The target was sporulation protein YlmC with PRC-barrel domain, from Rhizomicrobium.

Target sequence: MFARPLPVSFAFFLSLAAPAAAQPVSTPAEQTQTQQLNQNITDANRAADAKKAENNALYQQQQARYQEQLTVYKAGQKNYQERAAIYLAARDRYIAGHAQYQRATWPARYQQSLIVDTNDLLGARVRTSNGRTVGQVAEIALLDGRVDALRVTLDNRRGDVWVDSGDLRFDADKKVVMTNLNRRDLYIMTQETY

Starting binder sequence: MEEYEFIFGESKEVLASALKALSSAIELTKSIVESKPEFKEEVEKENAKILEAVKTEKSITLLLKKLDEYFDFVEKLLKA

Here is the predicted structure of the unmutated complex.
């Protein structure tokens, strides 16, 4: 029969303020209640310590994952910036050489088939106006949100060339890019580029 | 005055890797706020700002620039 509740006596119990006249001696029931309270405090402390250790481990894992992914991103971004710099450095040479090339007359069906967005351009086959496939689109340069030029990887390891959008059309039915530059023009461009 | 942007197969991969790093950074900032609650308001503001940019920004180049600014913010938090 538990006749008396216990105070939190470990703090009171350790007090030297109970000499001589004021501090009662604990009863067996008070000692049992004190042991139960002390075990509850110990269990709570162990649960808190376990939770803290779990949270620290999660944080270290999150930090490591973030740093790894950030490193991958930064390497890819460096490559992106290098390719942009190569295009910008070559642009004036490309424009000057482009003015010298012959051009086929556009077939009537392609005169108004301008490139107006980037949809379906990457990986698209590139054909001359007489229908010969010469390469595929590897890269798109935009100027002020509009397609400025396409980088074409020519077939048979003949190199890459930048072709101005004015010399390009898009065949939406076949999903191919057309150029009025002939194969000879394109080959000369590969030999004169950086 | 003139803004060039380049789109190639690897630009999609660069964006994807940035978005993976962003997802991990957002989780990390929530853990940072739990241990350093004084940063809660600033973190919530920056996370909301970058998530809106991911949703609305159409230029890959401009989005990567905004993501770099956000990662710089996260790096400062890690040093604080």

All structures, and every gain, loss or tie reported here, were computational estimates rather than measurements.

## Mutant 1

The starting design served as the first parent, to be replaced only by a mutant that outperformed it. The mutations were E to Q at position 3 and E to M at position 5, whose backbones had hydrogen-bonded to those of target D144 and L142, respectively. The mutant underperformed the parent by a wide margin in silico. The binder docked differently, with Q3 grazing target Q62, R65 and Y66 and M5 making no lasting contact. Since the lost bonds involved the backbone, any side-chain effect was probably indirect.

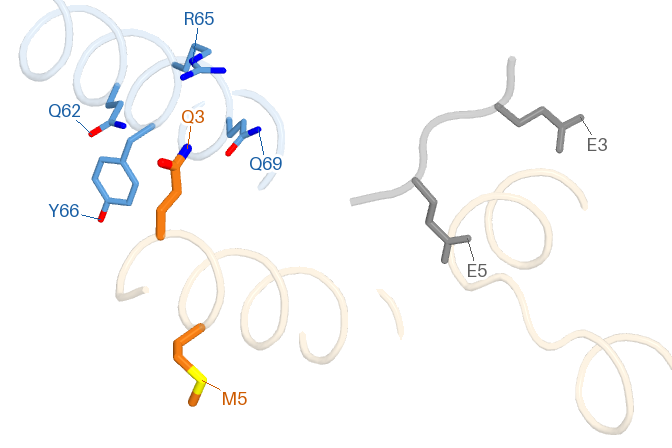
E to Q at position 3 and E to M at position 5 near target Q62, R65, Y66 and Q69, with the old binder laid onto the new pose (old side chains gray, new orange, target residues blue). Dashes in these pictures mark polar contacts in a single prediction; the text follows the consensus of the predictions, so the two can differ.

## Mutant 2

E to G at position 2 altered a loop residue lying against target L143, and E to W at position 27 altered a first-helix residue that skimmed target Q62. In silico, the pair underperformed. The binder shifted, G2 lost contact, and W27 met target R83 through packing and a backbone hydrogen bond. The large indole may have favored a poorer placement.

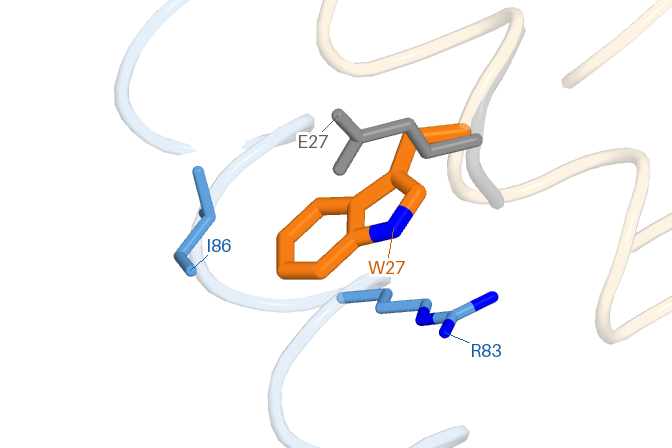
E to W at position 27 with target R83 and I86, the old binder overlaid on the new pose.

## Mutant 3

This mutant combined Y to E at position 4 with L to W at position 28. Binder Y4 had rested against target Y87, L88 and L143, and binder L28 against target Y59, Q62, Q63 and Y66. It underperformed in silico. The binder moved, leaving E4 without a partner and W28 against target Y80, R83, A84 and Y87. A carboxylate probably suited the first, hydrophobic patch poorly, and tryptophan may have been too large for the second.

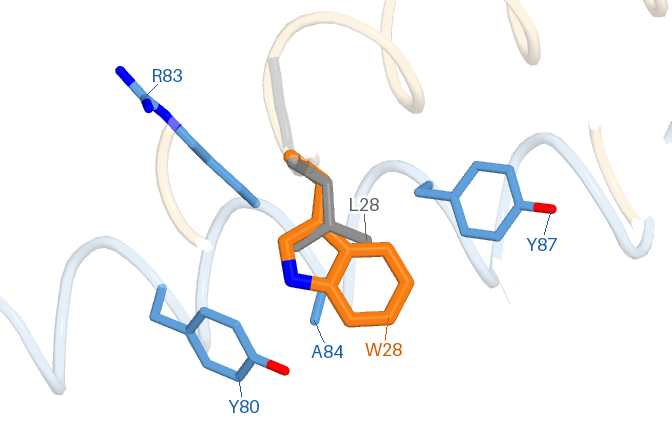
L to W at position 28 with target Y80, R83, A84 and Y87, the old binder overlaid on the new pose.

## Mutant 4

The mutations were F to Y at position 8, in the loop after the binder's strand, and L to K at position 62, in its third helix. F8 had contacted target Y80, R83 and E139, while L62 had no persistent partner. The mutant outperformed the parent by a large margin in silico and replaced it.

Y8 kept the same neighbors, and K62 stayed off the interface. A shift in placement brought binder I7 against target T118, binder I60 against target Y80, and binder E27 into a salt bridge with target R65. The hydroxyl may have suited its partly polar surroundings, and lysine an exposed site, but their contributions could not be separated.

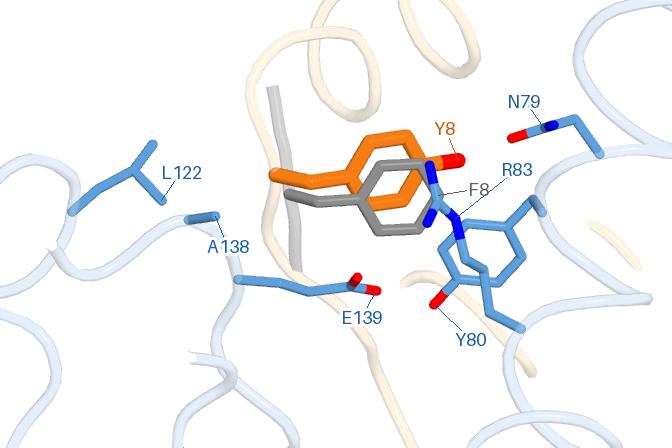
F to Y at position 8 with target N79, Y80, R83, L122, A138 and E139.

## Mutant 5

E to M at position 5 was paired with I to L at position 7. These strand residues had made backbone hydrogen bonds to target L142 and I140, respectively, and I7 had also contacted target T118 and L142. The new parent was not displaced, as the mutant underperformed in silico.

The strand slipped by one residue. Binder F6 took over the pairing with target L142, L7 entered the site around target Y80, A84 and Y87, and M5 met target Y87 and L143. Losing a β-branched residue, which favors strand geometry, may have loosened the register.

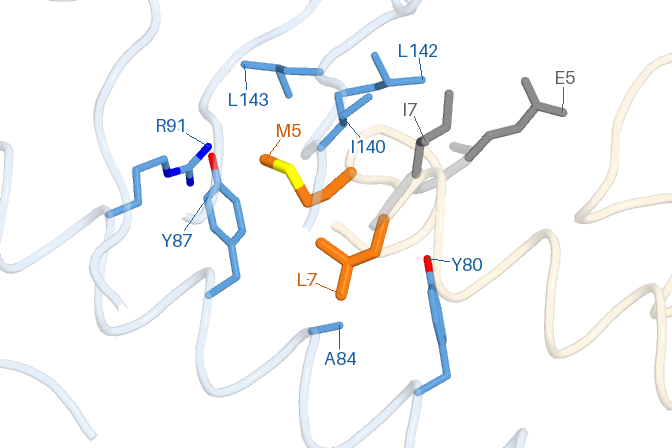
I to L at position 7 and E to M at position 5 with target Y80, A84, Y87, R91, I140, L142 and L143, the old binder overlaid on the new pose.

## Mutant 6

K to D at position 20 replaced a residue touching target Q69. D to A at position 68 replaced one that hydrogen-bonded to target Y73 and Q77 and formed a salt bridge with target K74. The mutant roughly matched the parent in silico and was not retained. It adopted another binding mode, with D20 against target R83 and A68 only brushing target Y87. The tie therefore did not show that D68 was dispensable in the original mode.

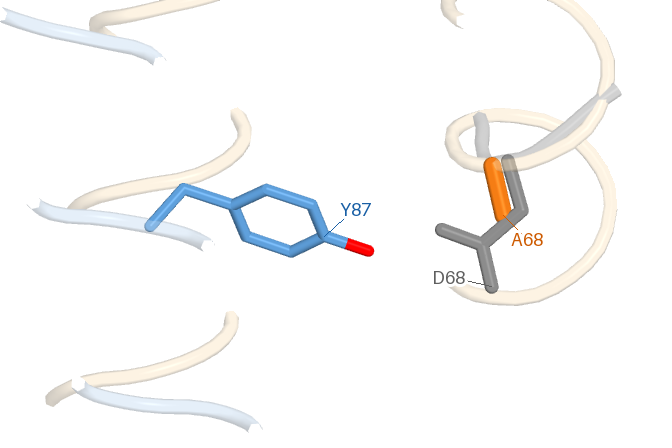
D to A at position 68 with target Y87, the old binder overlaid on the new pose.

## Mutant 7

The mutations were I to V at position 7, which had contacted target T118, I140 and L142, and A to V at position 18, which had faced target Y73. Together they underperformed in silico. V7 kept its backbone pairing and packing with target I140 but no longer reached the other two residues, suggesting that side-chain length mattered. V18 still touched target Y73, although binder V14 and S17 lost that contact, perhaps through crowding.

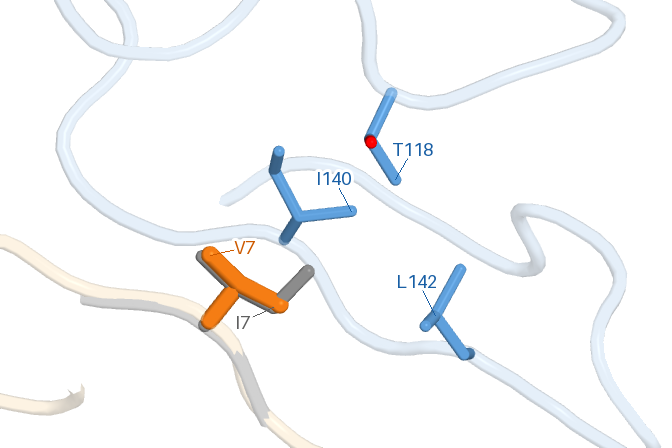
I to V at position 7 with target T118, I140 and L142.

## Mutant 8

I to D at position 7 changed the same strand residue, while S to T at position 17 changed a helix residue lying against target Y73. This combination underperformed the parent in silico. T17 added contact with target V72, but D7 only grazed target I140, and binder Y8 lost its packing against target Y80, R83 and E139. A charge on this largely nonpolar patch probably unsettled the end of the strand.

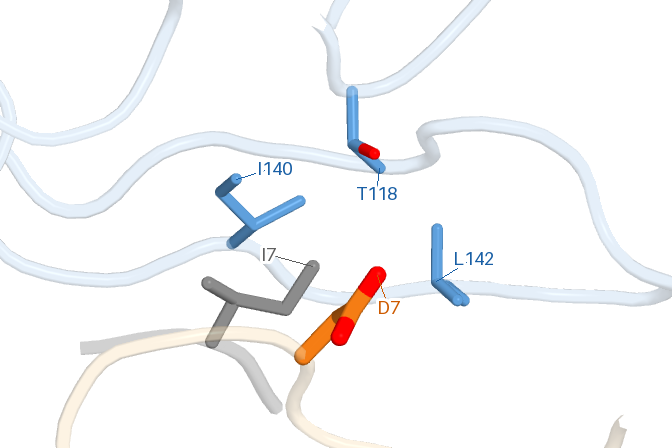
I to D at position 7 with target T118, I140 and L142.

## Mutant 9

The mutant carried F to M at position 6 and T to W at position 61. Binder F6 had sat among target Y80, R83, A84, Y87 and A141, and both its backbone and binder T61 had hydrogen-bonded to target Y80. In silico, it underperformed severely. The binder relocated, with M6 disengaged and W61 against target Y101 and R103. Either the loss of the ring or the added bulk near target Y80 could have been responsible.

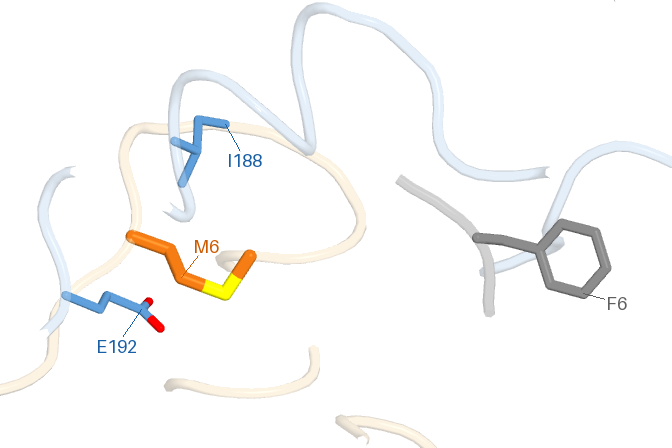
F to M at position 6 with target I188 and E192, the old binder overlaid on the new pose.

## Mutant 10

F to N at position 6 replaced the same ring, and E to D at position 27 shortened the salt-bridge partner of target R65. The mutant heavily underperformed in silico. In a displaced pose, N6 made only glancing contact with target I140 and L142, D27 lost the salt bridge, and binder E3 lost its backbone pairing with target D144. Along with the methionine result, this suggested that position 6 needed a large aromatic group.

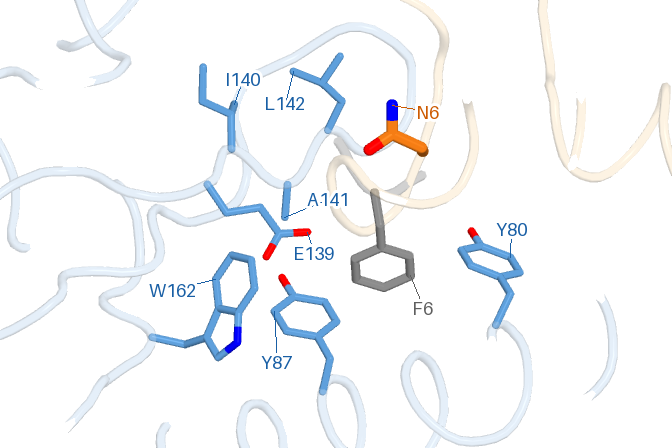
F to N at position 6 with target Y80, Y87, E139, I140, A141, L142 and W162.

## Mutant 11

The mutations were E to W at position 5, which had paired with target L142, and A to Q at position 21, which had touched target Q69. The result was a mutant that far underperformed the parent in silico.

W5 kept the backbone pairing and reached target Y80 and Q81, while Q21 hydrogen-bonded to target Q69 and the backbone of target Y66 and L70. However, binder V14, S24 and I60 lost packing against target Y73, Y66 and Y80, respectively. The larger side chains may have wedged the binder's helices away from the target helix.

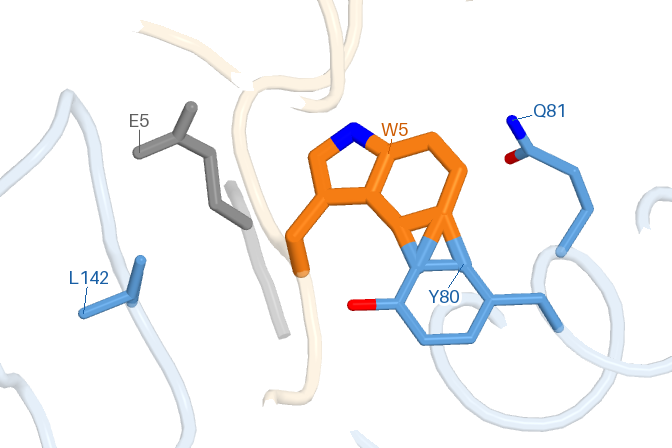
E to W at position 5 with target Y80, Q81 and L142.

## Mutant 12

Y to R at position 8 replaced the ring lying against target Y80, R83 and E139, and L to F at position 67 altered a third-helix residue with no regular target contact. The pair underperformed markedly in silico. R8 formed a salt bridge with target E139 but lost target Y80 and sat close to the positive charge of target R83. Repulsion and lost ring packing plausibly outweighed the bridge, although F67, which just reached target Y73, could also have disturbed the binder's core.

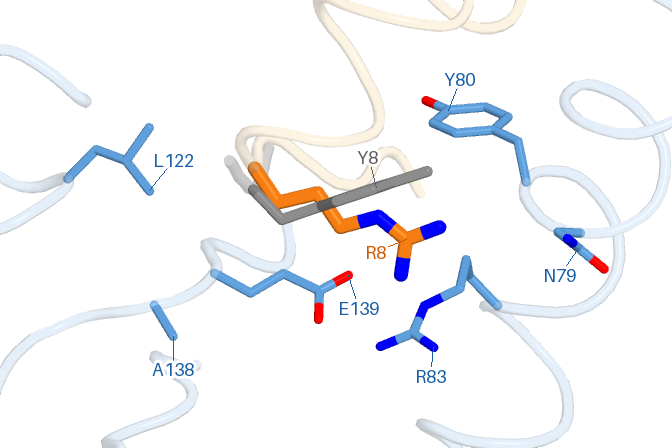
Y to R at position 8 with target N79, Y80, R83, L122, A138 and E139.

## Mutant 13

E to A at position 5 was combined with L to N at position 28. The old residues had engaged target L142 and the patch of target Y59, Q62, Q63 and Y66, respectively. In silico, the mutant underperformed by a wide margin. Neither new residue held a contact, and as the binder shifted, its F6 and Y8 lost interactions with target Y80. Weakening two distant anchors at once probably destabilized the arrangement.

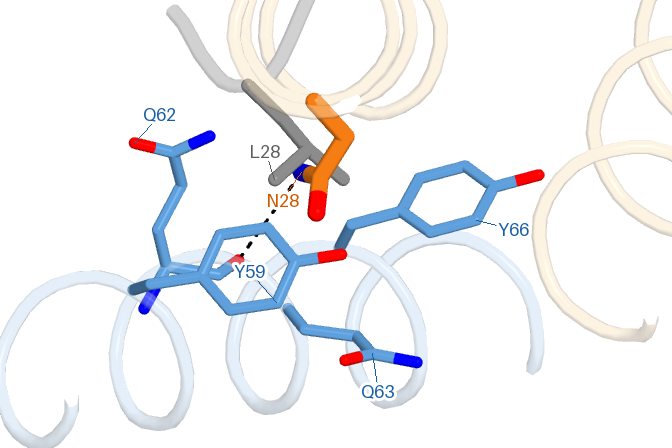
L to N at position 28 with target Y59, Q62, Q63 and Y66.

## Mutant 14

The mutations were E to D at position 5, the partner of target L142, and S to T at position 11, a first-helix residue away from the interface. This mutant outperformed the parent in silico and became the new parent. D5 preserved the charge, backbone pairing and packing, T11 made no lasting contact, and binder V14 lost its contact with target Y73. These contacts did not explain the gain.

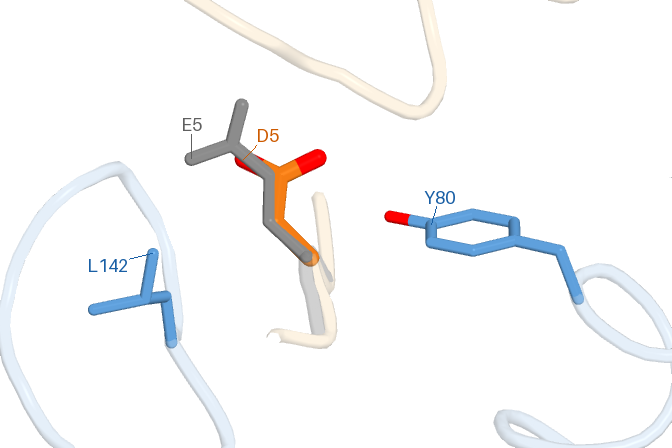
E to D at position 5 with target Y80 and L142.

## Mutant 15

E to V at position 2, beside target L143, accompanied Y to F at position 8. In the current parent, Y8 hydrogen-bonded to target N79 and the backbone of target Y80. The mutant underperformed sharply in silico. F8 kept the ring contacts but neither hydrogen bond, V2 only skimmed target L143, and binder E3 lost a hydrogen bond to target D144. Both ends of the strand had probably been loosened.

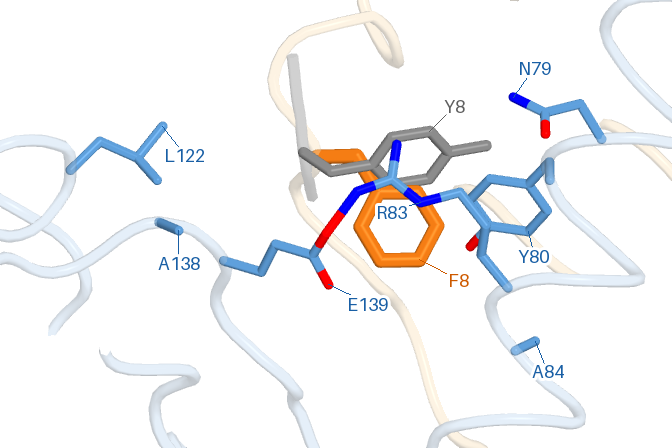
Y to F at position 8 with target N79, Y80, R83, A84, L122, A138 and E139.

## Mutant 16

The mutant carried I to V at position 7, which had contacted target T118 and I140, and F to R at position 71, which had lain against target Y66, L70 and Y73. It greatly underperformed in silico. The binder docked another way, with V7 detached and R71 against target Q77. Valine had preserved the pose in mutant 7, so placing a charge on the hydrophobic patch was the likelier cause of the move.

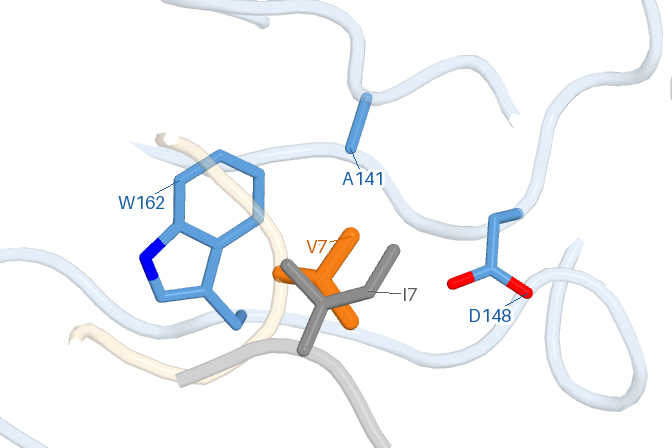
I to V at position 7 with target A141, D148 and W162, the old binder overlaid on the new pose.

## Mutant 17

Y to F at position 8 removed the hydroxyl near target N79 and Y80, and A to G at position 25 removed a methyl group touching target Y66. The two underperformed the parent in silico. F8 again packed without hydrogen bonding, and G25 nearly lost contact. A salt bridge between binder E10 and target R83 did not compensate. The result again pointed to the hydroxyl, although glycine may also have destabilized the helix.

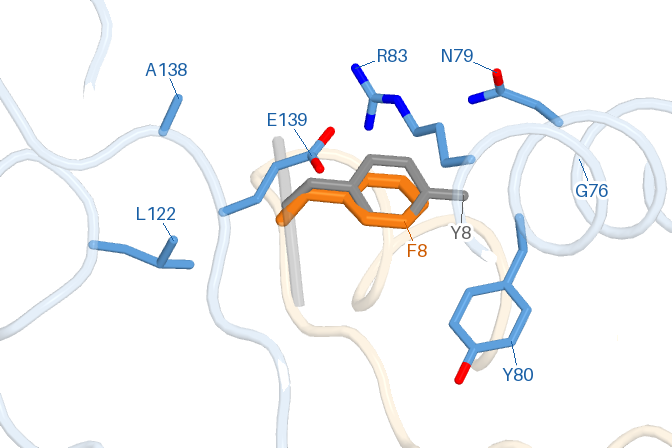
Y to F at position 8 with target G76, N79, Y80, R83, L122, A138 and E139.

## Mutant 18

The mutations were S to I at position 17, which had faced target Y73, and E to Y at position 27, which had formed the salt bridge with target R65. In silico, this mutant underperformed by a large margin. The binder settled elsewhere, with I17 against target I86, Y87 and A90 and Y27 grazing target V72. Added bulk beside target Y73 and the lost charge pair may both have disfavored the original placement.

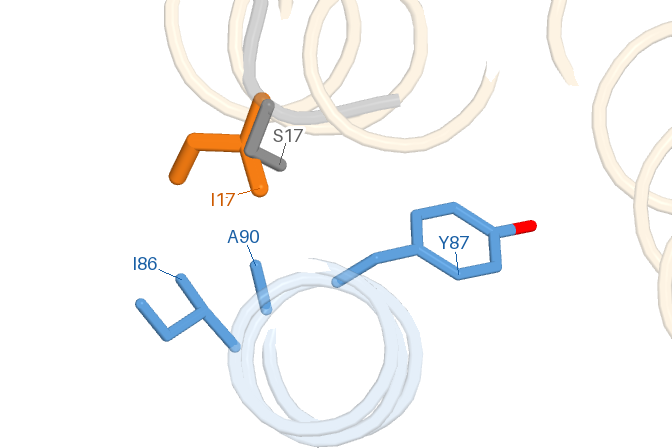
S to I at position 17 with target I86, Y87 and A90, the old binder overlaid on the new pose.

## Final design

Mutant 14 was the best design overall. It far outperformed the starting design in silico, and its interface was predicted with confidence. It carried E to D at position 5, F to Y at position 8, S to T at position 11 and L to K at position 62.

Final binder sequence: MEEYDFIYGETKEVLASALKALSSAIELTKSIVESKPEFKEEVEKENAKILEAVKTEKSITKLLKKLDEYFDFVEKLLKA

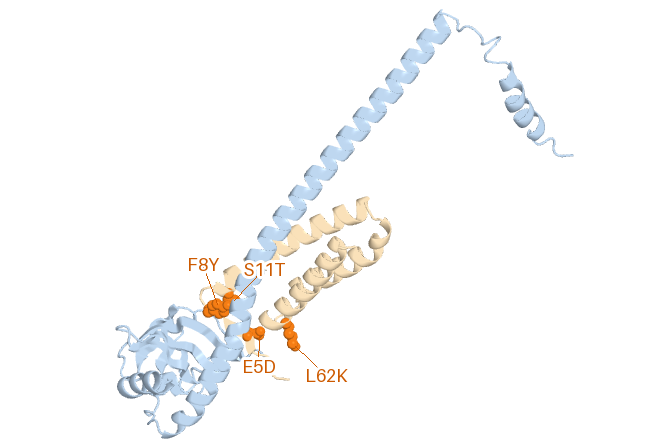
The final complex, with the target pale blue, the binder pale orange and side chains differing from the start as orange spheres.

## What the predictions favored

Because mutations came in pairs, preferences at single positions were inferences. The predictions favored a binder strand held in register, with the backbones of positions 3, 5 and 7 bonded to target D144, L142 and I140. The preferred side chains were tyrosine at 4 against target Y87, L88 and L143, an acidic residue at 5, phenylalanine at 6 among target Y80, A84 and Y87, and isoleucine at 7. Tyrosine at 8 supplied both ring packing and hydrogen bonds to target N79 and Y80.

Along the target helix, the predictions favored small binder residues at 17, 18, 21 and 25, leucine at 28 near target Y59 and Y66, and phenylalanine at 71 against target Y66, L70 and Y73. Glutamate at 27 paired with target R65, and binder T61, D68 and E75 added polar contacts. The changes to avoid were charges on hydrophobic patches, a positive residue beside target R83, smaller strand anchors, and extra bulk at the close-fitting helix face, even where it created new contacts.